# Reading a nanobody interface on a hemerythrin-like protein

The target is a hemerythrin-like domain-containing protein from Bacteroidota, possibly just one domain of it.

Target sequence: MSTKPLKRVPQLQSLSRDHHHGLLLSWKIRKGFSMNINPKRIKDYVDWFWISQLKDHFILEETYVFPLLGNNHPLIKKALSEHNKIQNLIEDSSDIITSLYALEEVLEAHIRFEERILFQEIQKTTTPEMYHESLLKHDQNLDCHIWPDEFWKS

Starting nanobody, numbered sequentially rather than by an antibody scheme: QVQLQESGGGLEQAGDSLRLSCAASGLTSSYGEMGWFRQAPGKEREFVAYIVWDPGITYYTNSVKGRFTISRDNAKNTVYLQMNSLKPEDTAVYYCARNEYGLFDSEEEDYDYWGQGTQVTVSS

This is the structural model for those sequences.
Amino acid sequence: MSTKPLKRVPQLQSLSRDHHHGLLLSWKIRKGFSMNINPKRIKDYVDWFWISQLKDHFILEETYVFPLLGNNHPLIKKALSEHNKIQNLIEDSSDIITSLYALEEVLEAHIRFEERILFQEIQKTTTPEMYHESLLKHDQNLDCHIWPDEFWKS
Amino acid sequence: QVQLQESGGGLEQAGDSLRLSCAASGLTSSYGEMGWFRQAPGKEREFVAYIVWDPGITYYTNSVKGRFTISRDNAKNTVYLQMNSLKPEDTAVYYCARNEYGLFDSEEEDYDYWGQGTQVTVSS
Repeated sequence: MSTKPLKRVPQLQSLSRDHHHGLLLSWKIRKGFSMNINPKRIKDYVDWFWISQLKDHFILEETYVFPLLGNNHPLIKKALSEHNKIQNLIEDSSDIITSLYALEEVLEAHIRFEERILFQEIQKTTTPEMYHESLLKHDQNLDCHIWPDEFWKS
Repeated sequence: QVQLQESGGGLEQAGDSLRLSCAASGLTSSYGEMGWFRQAPGKEREFVAYIVWDPGITYYTNSVKGRFTISRDNAKNTVYLQMNSLKPEDTAVYYCARNEYGLFDSEEEDYDYWGQGTQVTVSS
């Protein structure tokens, strides 16, 4: 009698929790535009979120997760390309309105790709022993700092 | 273990209101996602609404927008679906569901835990 597997293996659960906050960032960008918030205020939050949360999340994935399928795997090439695109959109200061609109779409699509396709494929081809212990410790090392300009609230 | 228990279903007339409740236990995250789905006779189960607990973001399928309201009582770990202006096409078994990761998702495949369902019948 087989048991139904967990949707997310324990070693990836903390990264899926990070994805909530990434989708929340995309929502906050959309909310800010819908409220006619000065794009500079939205951009300042994005820059803080990148430095405080998203950059390290990408590093953990590139270091400990993506190699589990191998860097030549088509899904990993796609994920790495999307990481680069997201970083470039965040770092682009030439037209922040255009880059913020693109970022919220690209980031959301990337997270859904990882959740629905990439992480599912990784889980099918791995055993618990293949995962690095840093993945289980990840939640312990990330405390949210309070951002003082909560522009997405009224 | 996460366990979900729906209640509040019943027989109503078109134009009436009904409130469903979903009591949750065993939750592991305060920012998870709770959803309502429904299955009409002979149809596939379909998305109705979700609420992402923190910061309380809601989303509705088009056919219920403006008529249904999803909400949560933090103290009771209970999610509600207030159904106003009921129509015969709202007749279905209504299911409460939970996604522990709060992924803003209307796809049933992304929900890990399900209640048993509660019947709502709307007569013309």

The site is mostly helical. One stretch of the target presents Gln13, Ser16, Arg17, His19, His20, Leu23, Leu24 and Trp27, another presents Arg112, Glu115 and Arg116, and an N-terminal loop adds Lys7 and Arg8. All three binder CDRs reach it, CDR3 most extensively.

None of these nanobodies was made or assayed, so every structure and binding effect is a prediction. Each variant is built on and compared with the running best, initially the starting nanobody.

## Leucine in place of Tyr31, glutamate in place of Asp110

The binder's Tyr31, in CDR1, rests against target Arg17 and His20, while its Asp110, in CDR3, forms a salt bridge with target Arg116. What happens with leucine at 31 and glutamate at 110?

This variant is expected to be a stronger binder and becomes the running best. Leu31 keeps the same partners, Glu110 only grazes Arg116, and binder Asp54 gains a backbone hydrogen bond to His20. Neither substitution can be credited separately here.

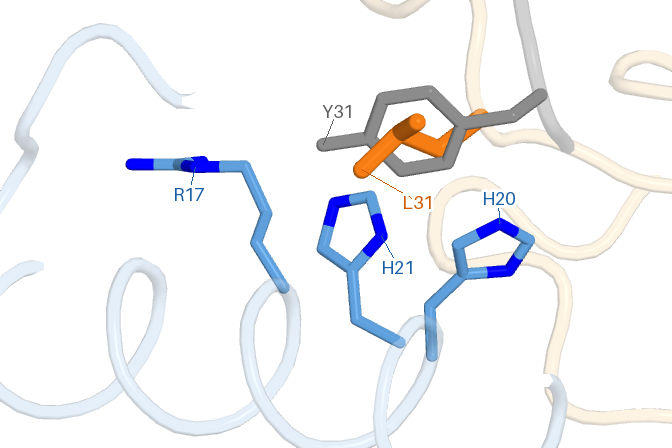
Leucine in place of Tyr31 beside target Arg17, His20 and His21, with the old side chain gray, the new one orange and target residues blue. Only one of the repeated predictions is pictured each time, with dashes for its possible hydrogen bonds; the description keeps to bonds found in a majority of the models.

## Tyrosine in place of Phe104, aspartate in place of Glu110

Binder Phe104, in CDR3, lies against target Leu23, Leu24 and Trp27, with a backbone hydrogen bond to Arg112. How does tyrosine fare there, alongside aspartate in place of Glu110, which grazes target Arg116?

The pair is predicted to be severely damaging. Asp110 restores the salt bridge, but Tyr104 trades Trp27 for His20. A hydroxyl may suit this greasy patch poorly, though the two effects cannot be separated.

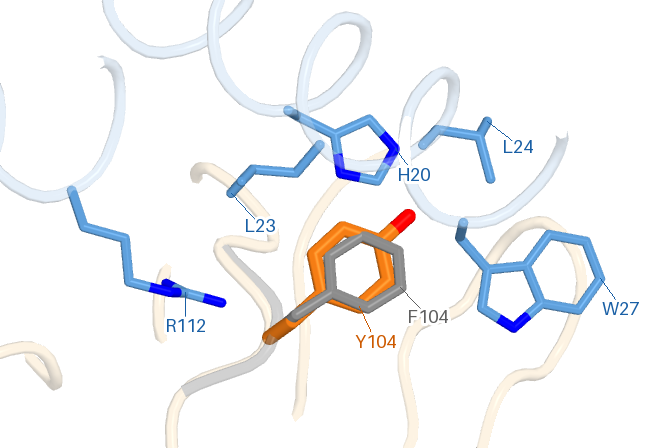
Tyrosine in place of Phe104, with target His20, Leu23, Leu24, Trp27 and Arg112.

## Asparagine in place of Tyr113

The binder's Tyr113, in CDR3, has no lasting contact with the target. Does putting asparagine there matter?

We expect a weaker binder. Asn113 makes no steady contact either, and binder Asp54 loses its bond to target His20. The effect seems indirect, perhaps because the ring supports the loop's shape.

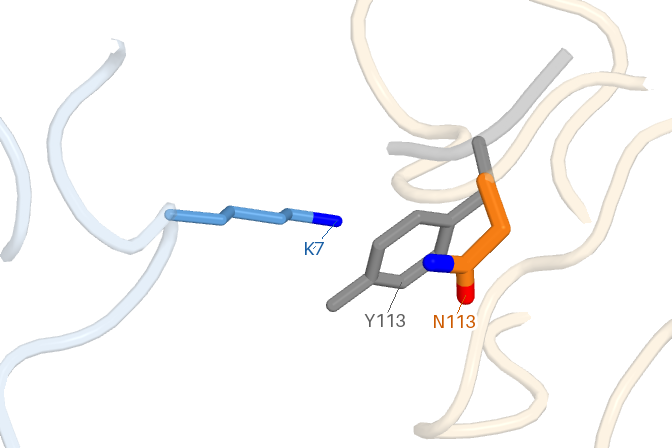
Asparagine in place of Tyr113, with target Lys7.

## Phenylalanine in place of Tyr113

What about phenylalanine in place of that same noncontacting tyrosine?

The substitution is predicted to be tolerated, without gain, so Tyr113 stays. Phe113 also has no steady target contact. Alongside the asparagine result, this suggests the ring matters more than the hydroxyl.

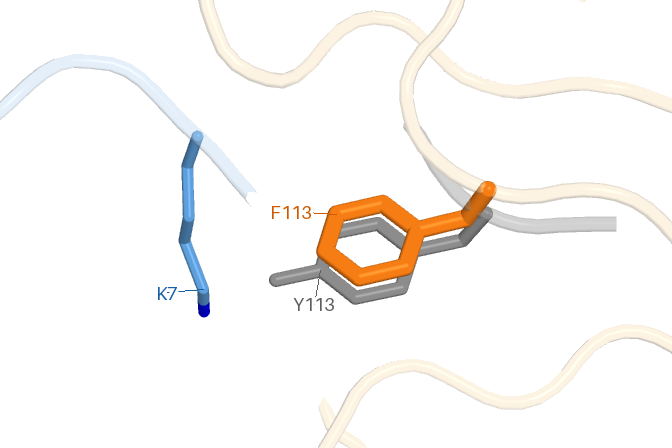
Phenylalanine in place of Tyr113, with target Lys7.

## Histidine in place of Asp54, valine in place of Leu103

Binder Asp54, in CDR2, has a backbone hydrogen bond to target His20. Binder Leu103, in CDR3, nestles against target His19, Leu23 and Glu115, its backbone bonded to Arg112. What do histidine at 54 and valine at 103 bring?

A much weaker binder is expected. His54 merely brushes the target. Val103 touches Ser16 and Glu115 but loses His19, Leu23 and the Arg112 bond, and binder Glu110 ends up near the like charge of Glu115. Valine may be too short, although either substitution could be responsible.

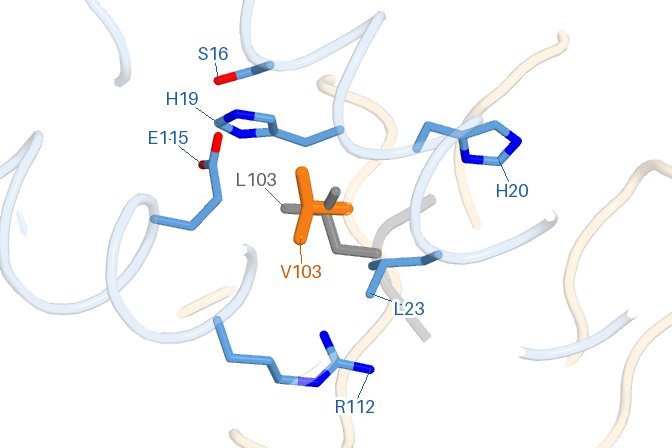
Valine in place of Leu103, with target Ser16, His19, His20, Leu23, Arg112 and Glu115.

## Tryptophan in place of Phe104

How does a larger ring do where binder Phe104 meets target Leu23, Leu24 and Trp27?

Tryptophan is predicted to be damaging. It keeps both leucines and the backbone bond to Arg112, but loses Trp27. Elsewhere, binder Pro55 reaches Trp27 and binder Tyr101 bonds to Gln13, while binder Asp54 loses its bond to His20. The extra bulk probably shifts the fit.

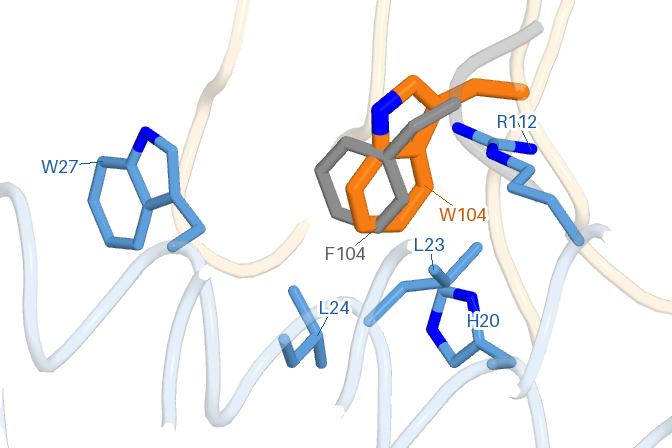
Tryptophan in place of Phe104, with target His20, Leu23, Leu24, Trp27 and Arg112.

## Aspartate in place of Leu103

Binder Leu103 touches target His19, Leu23 and Glu115, with Arg112 close by. What would aspartate do in this mixed setting?

It is predicted to be severely damaging. No reliable bound arrangement emerges. A likely reason is that the carboxylate removes nonpolar packing and brings negative charge toward Glu115.

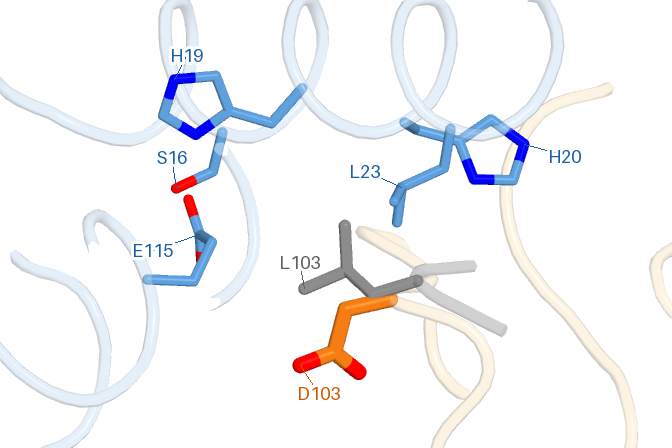
Aspartate in place of Leu103, with target Ser16, His19, His20, Leu23 and Glu115.

## Tyrosine in place of Asp112

The binder's Asp112, in CDR3, leans on target Lys7. What changes with tyrosine there?

Binding is expected to stay about the same, and Asp112 is kept. Yet Tyr112 spreads across target Pro5, Leu6 and Lys7 and hydrogen-bonds to the Leu6 backbone, while binder Tyr113 bonds to Lys7. Added contact with a loop need not improve a design.

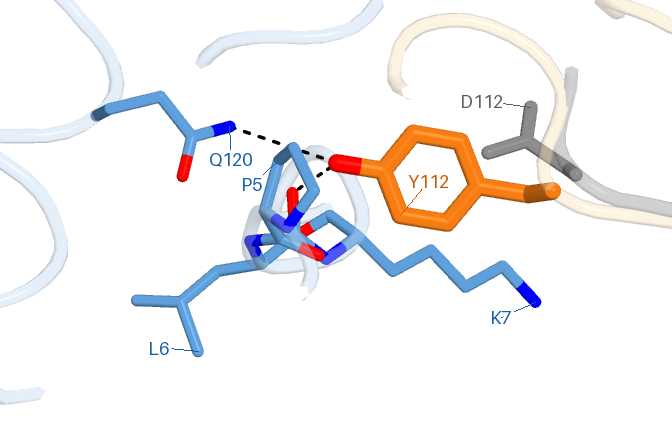
Tyrosine in place of Asp112, with target Pro5, Leu6, Lys7 and Gln120.

## Aspartate in place of Asn99

Binder Asn99, early in CDR3, has no steady partner on the target. How does aspartate compare?

The substitution is predicted to be advantageous, and this variant becomes the running best. Asp99 forms a salt bridge with target Lys7. Because the side chain hardly changes shape, its new charge is the likely source of the gain.

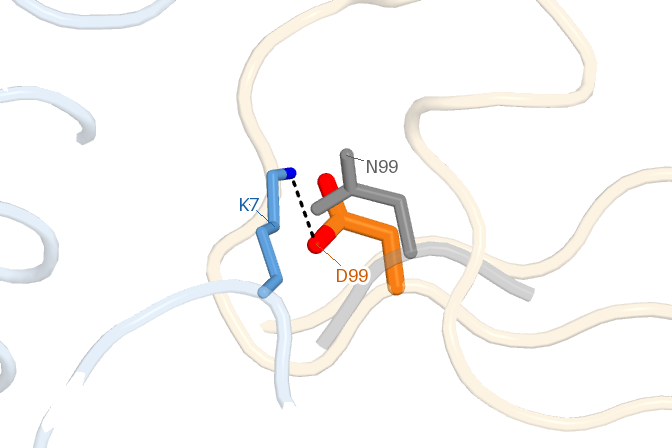
Aspartate in place of Asn99, with target Lys7.

## Arginine in place of Ile57

In CDR2, binder Ile57 sits against target Trp27. Arginine can stack on aromatic rings, so how does it fare here?

The variant is expected to be a far weaker binder. Its placement on the target becomes uncertain. Presumably a long, charged side chain cannot replace isoleucine's compact nonpolar contact.

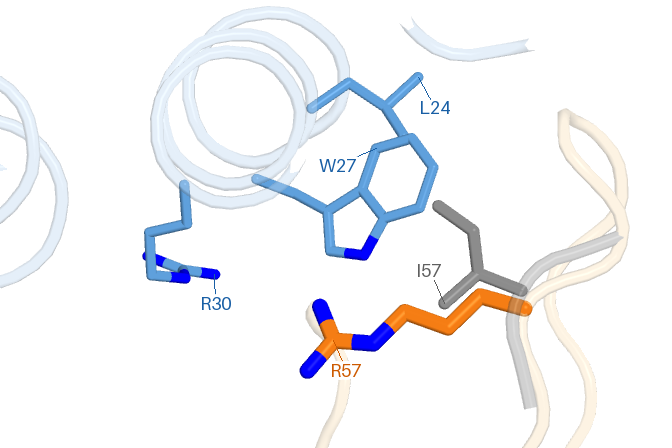
Arginine in place of Ile57, with target Leu24, Trp27 and Arg30.

## Threonine in place of Asp54, alanine in place of Phe104

In the running best, binder Asp54 only brushes target His20 and Leu24, while Phe104 covers target Leu23, Leu24 and Trp27. What follows from threonine at 54 and alanine at 104?

Together they are predicted to be severely damaging. The model finds no convincing complex. Stripping the ring from the hydrophobic patch is a plausible cause, but threonine may contribute.

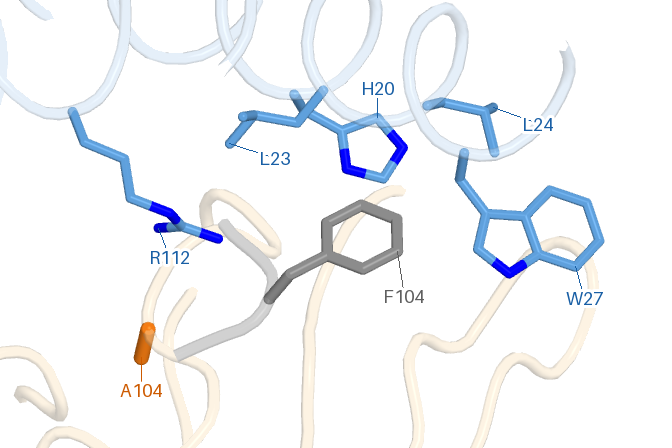
Alanine in place of Phe104, with the variant overlaid on the earlier design's pose beside target His20, Leu23, Leu24, Trp27 and Arg112.

## Glutamate in place of Leu103

Binder Leu103 now touches target His20 as well as His19, Leu23 and Glu115. Does glutamate, with its longer reach, behave differently from aspartate?

Again we expect a much weaker binder. There is no dependable docking to inspect. Both acids point to the same inference, that this spot suits nonpolar packing and disfavors negative charge.

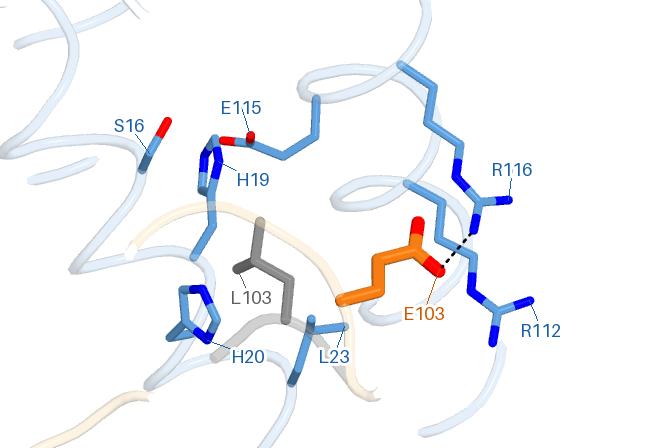
Glutamate in place of Leu103, with target Ser16, His19, His20, Leu23, Arg112, Glu115 and Arg116.

## Histidine in place of Tyr101

Binder Tyr101, in CDR3, spans target Lys7, Arg8, Gln13, Ser16 and Arg17, with a backbone hydrogen bond to His20. What does histidine's ring make of this surface?

The prediction is that it is severely damaging. His101 retains only Ser16, and binder Phe104 slips off target Trp27. The smaller, more polar ring apparently cannot bridge the target's loop and helix.

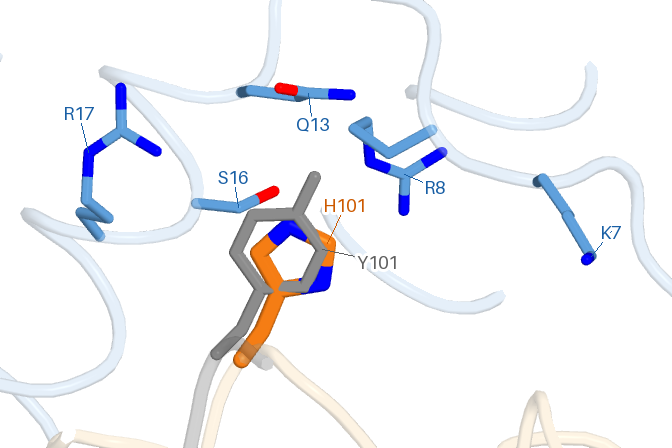
Histidine in place of Tyr101, with target Lys7, Arg8, Gln13, Ser16 and Arg17.

## Tyrosine in place of Leu31, alanine in place of Val52

Binder Leu31 contacts target Arg17 and His20, and binder Val52, in CDR2, just reaches His20. What happens with tyrosine at 31 and alanine at 52?

This variant is expected to be a much weaker binder. Tyr31 exchanges Arg17 for His21, Ala52 has no steady contact, and binder Phe104 loses target Trp27. The fit around His20 seems disturbed, by either substitution or both.

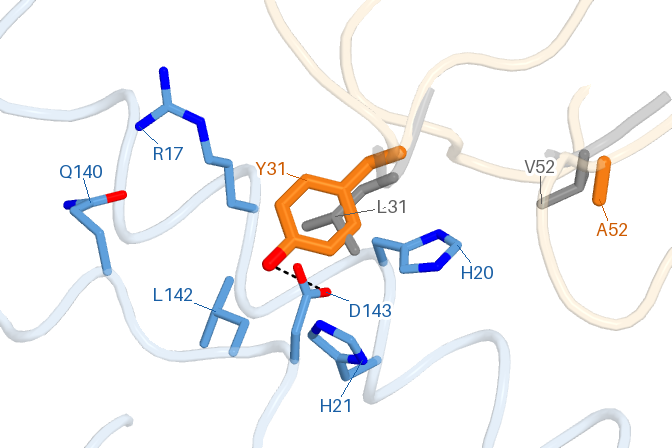
Tyrosine in place of Leu31 and alanine in place of Val52, with target Arg17, His20, His21, Gln140, Leu142 and Asp143.

## Asparagine in place of Ile57

Asparagine is uncharged and close to isoleucine in size. How does it serve where binder Ile57 meets target Trp27?

It is predicted to be highly damaging. As with arginine, no trustworthy binding position is found. Their shared polarity suggests that Trp27 needs a nonpolar partner.

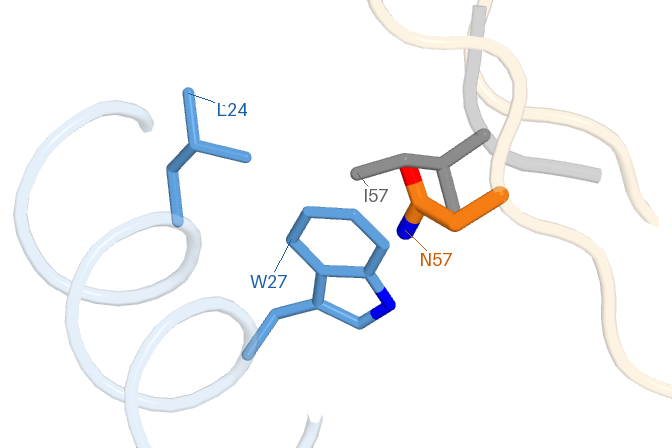
Asparagine in place of Ile57, with target Leu24 and Trp27.

## Methionine in place of Phe104

Binder Phe104 presents a ring to target Leu23, Leu24 and Trp27. What if it becomes flexible methionine?

Methionine is predicted to be tolerated, though no better, so Phe104 remains. Met104 keeps both leucines and the backbone bond to Arg112 while giving up Trp27. Losing that contact alone therefore cannot explain the tyrosine and tryptophan results. Moderate size and nonpolar character probably matter more.

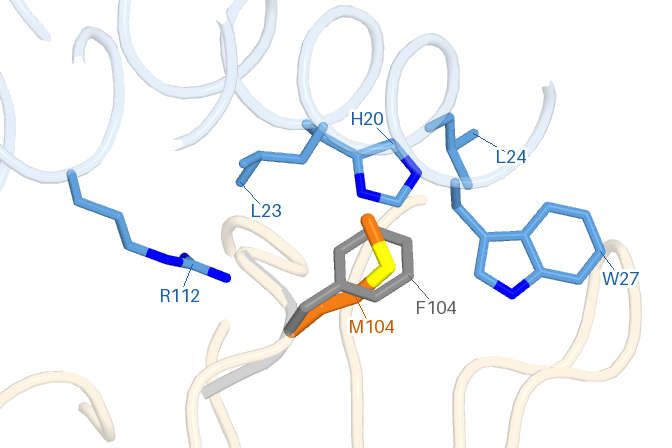
Methionine in place of Phe104, with target His20, Leu23, Leu24, Trp27 and Arg112.

## Valine in place of Pro55

Binder Pro55, in CDR2, rests on target Leu24. What does valine do there?

We expect a stronger binder, and it takes over as the running best. Val55 still meets Leu24, and neighboring Asp54 gains a hydrogen bond to target His20. Removing proline's backbone constraint may let the loop settle while preserving the nonpolar contact.

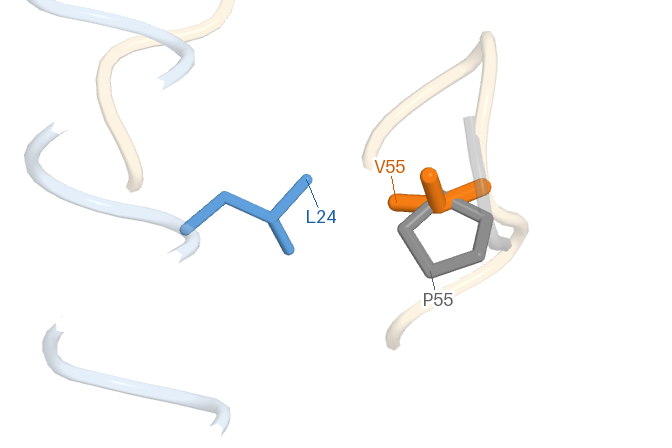
Valine in place of Pro55, with target Leu24.

## Tyrosine in place of Leu31

Binder Leu31 still lies against target Arg17 and His20. What does tyrosine do as the only substitution?

It is predicted to be damaging, so leucine stays. Tyr31 touches the same residues, but backbone hydrogen bonds disappear from binder Tyr101 to target His20 and from binder Asp112 to target Lys4. This isolates a preference for leucine, perhaps because the larger ring disturbs how CDR3 sits.

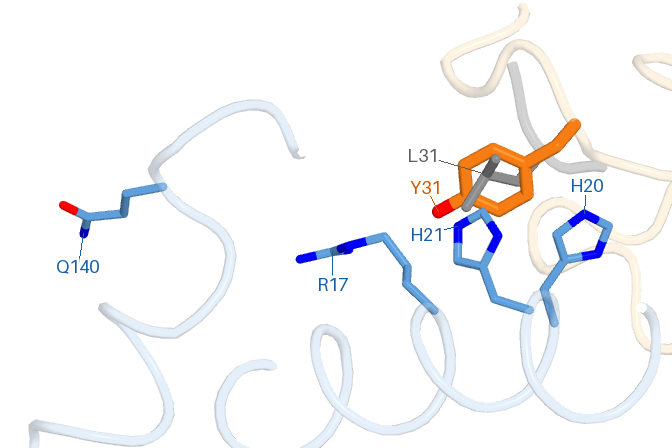
Tyrosine in place of Leu31, with target Arg17, His20, His21 and Gln140.

## What this target wants from a binder

The best design overall carries Leu31, Val55, Asp99 and Glu110. It is expected to be a much stronger binder than the start, and its interface is modelled with confidence.

Final sequence: QVQLQESGGGLEQAGDSLRLSCAASGLTSSLGEMGWFRQAPGKEREFVAYIVWDVGITYYTNSVKGRFTISRDNAKNTVYLQMNSLKPEDTAVYYCARDEYGLFDSEEEEYDYWGQGTQVTVSS

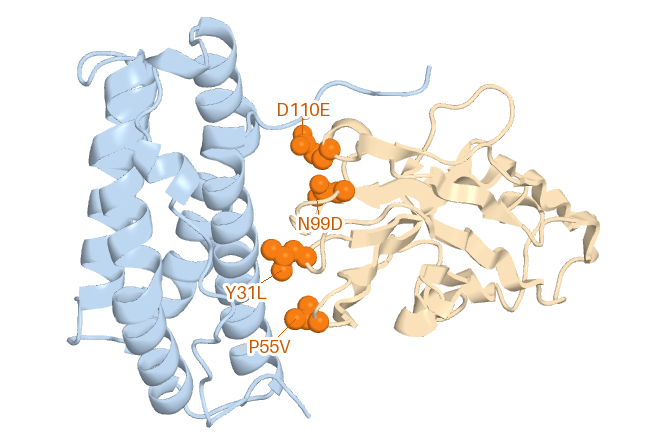
The whole final complex, with the target pale blue, the binder pale orange and side chains that differ from the start as orange spheres.

The predictions favor a CDR3 core with broad, aromatic Tyr101 across target Lys7, Arg8, Gln13, Ser16 and Arg17, Leu103 against His19, His20, Leu23 and Glu115, and phenylalanine or methionine at 104 over Leu23 and Leu24. Backbone hydrogen bonds tie binder positions 101 and 102 to target His20, and 103 and 104 to target Arg112.

Around that core, they favor compact nonpolar side chains, with binder Leu31 by target Arg17 and His20, Val55 on Leu24 and Ile57 on Trp27. Binder Asp54 adds a hydrogen bond to His20.

Acids fit where they face the target's basic residues. Binder Asp99 pairs with Lys7, Asp105 with Arg112 and Arg116, and Glu110 with Lys7 and Arg116, though only Asp99's benefit is isolated.

On the binder, the predictions argue against acids at 103, polar or charged residues at 57, histidine at 101, tryptophan at 104 and tyrosine at 31. They also favor keeping an aromatic ring at 113, even without a steady target contact.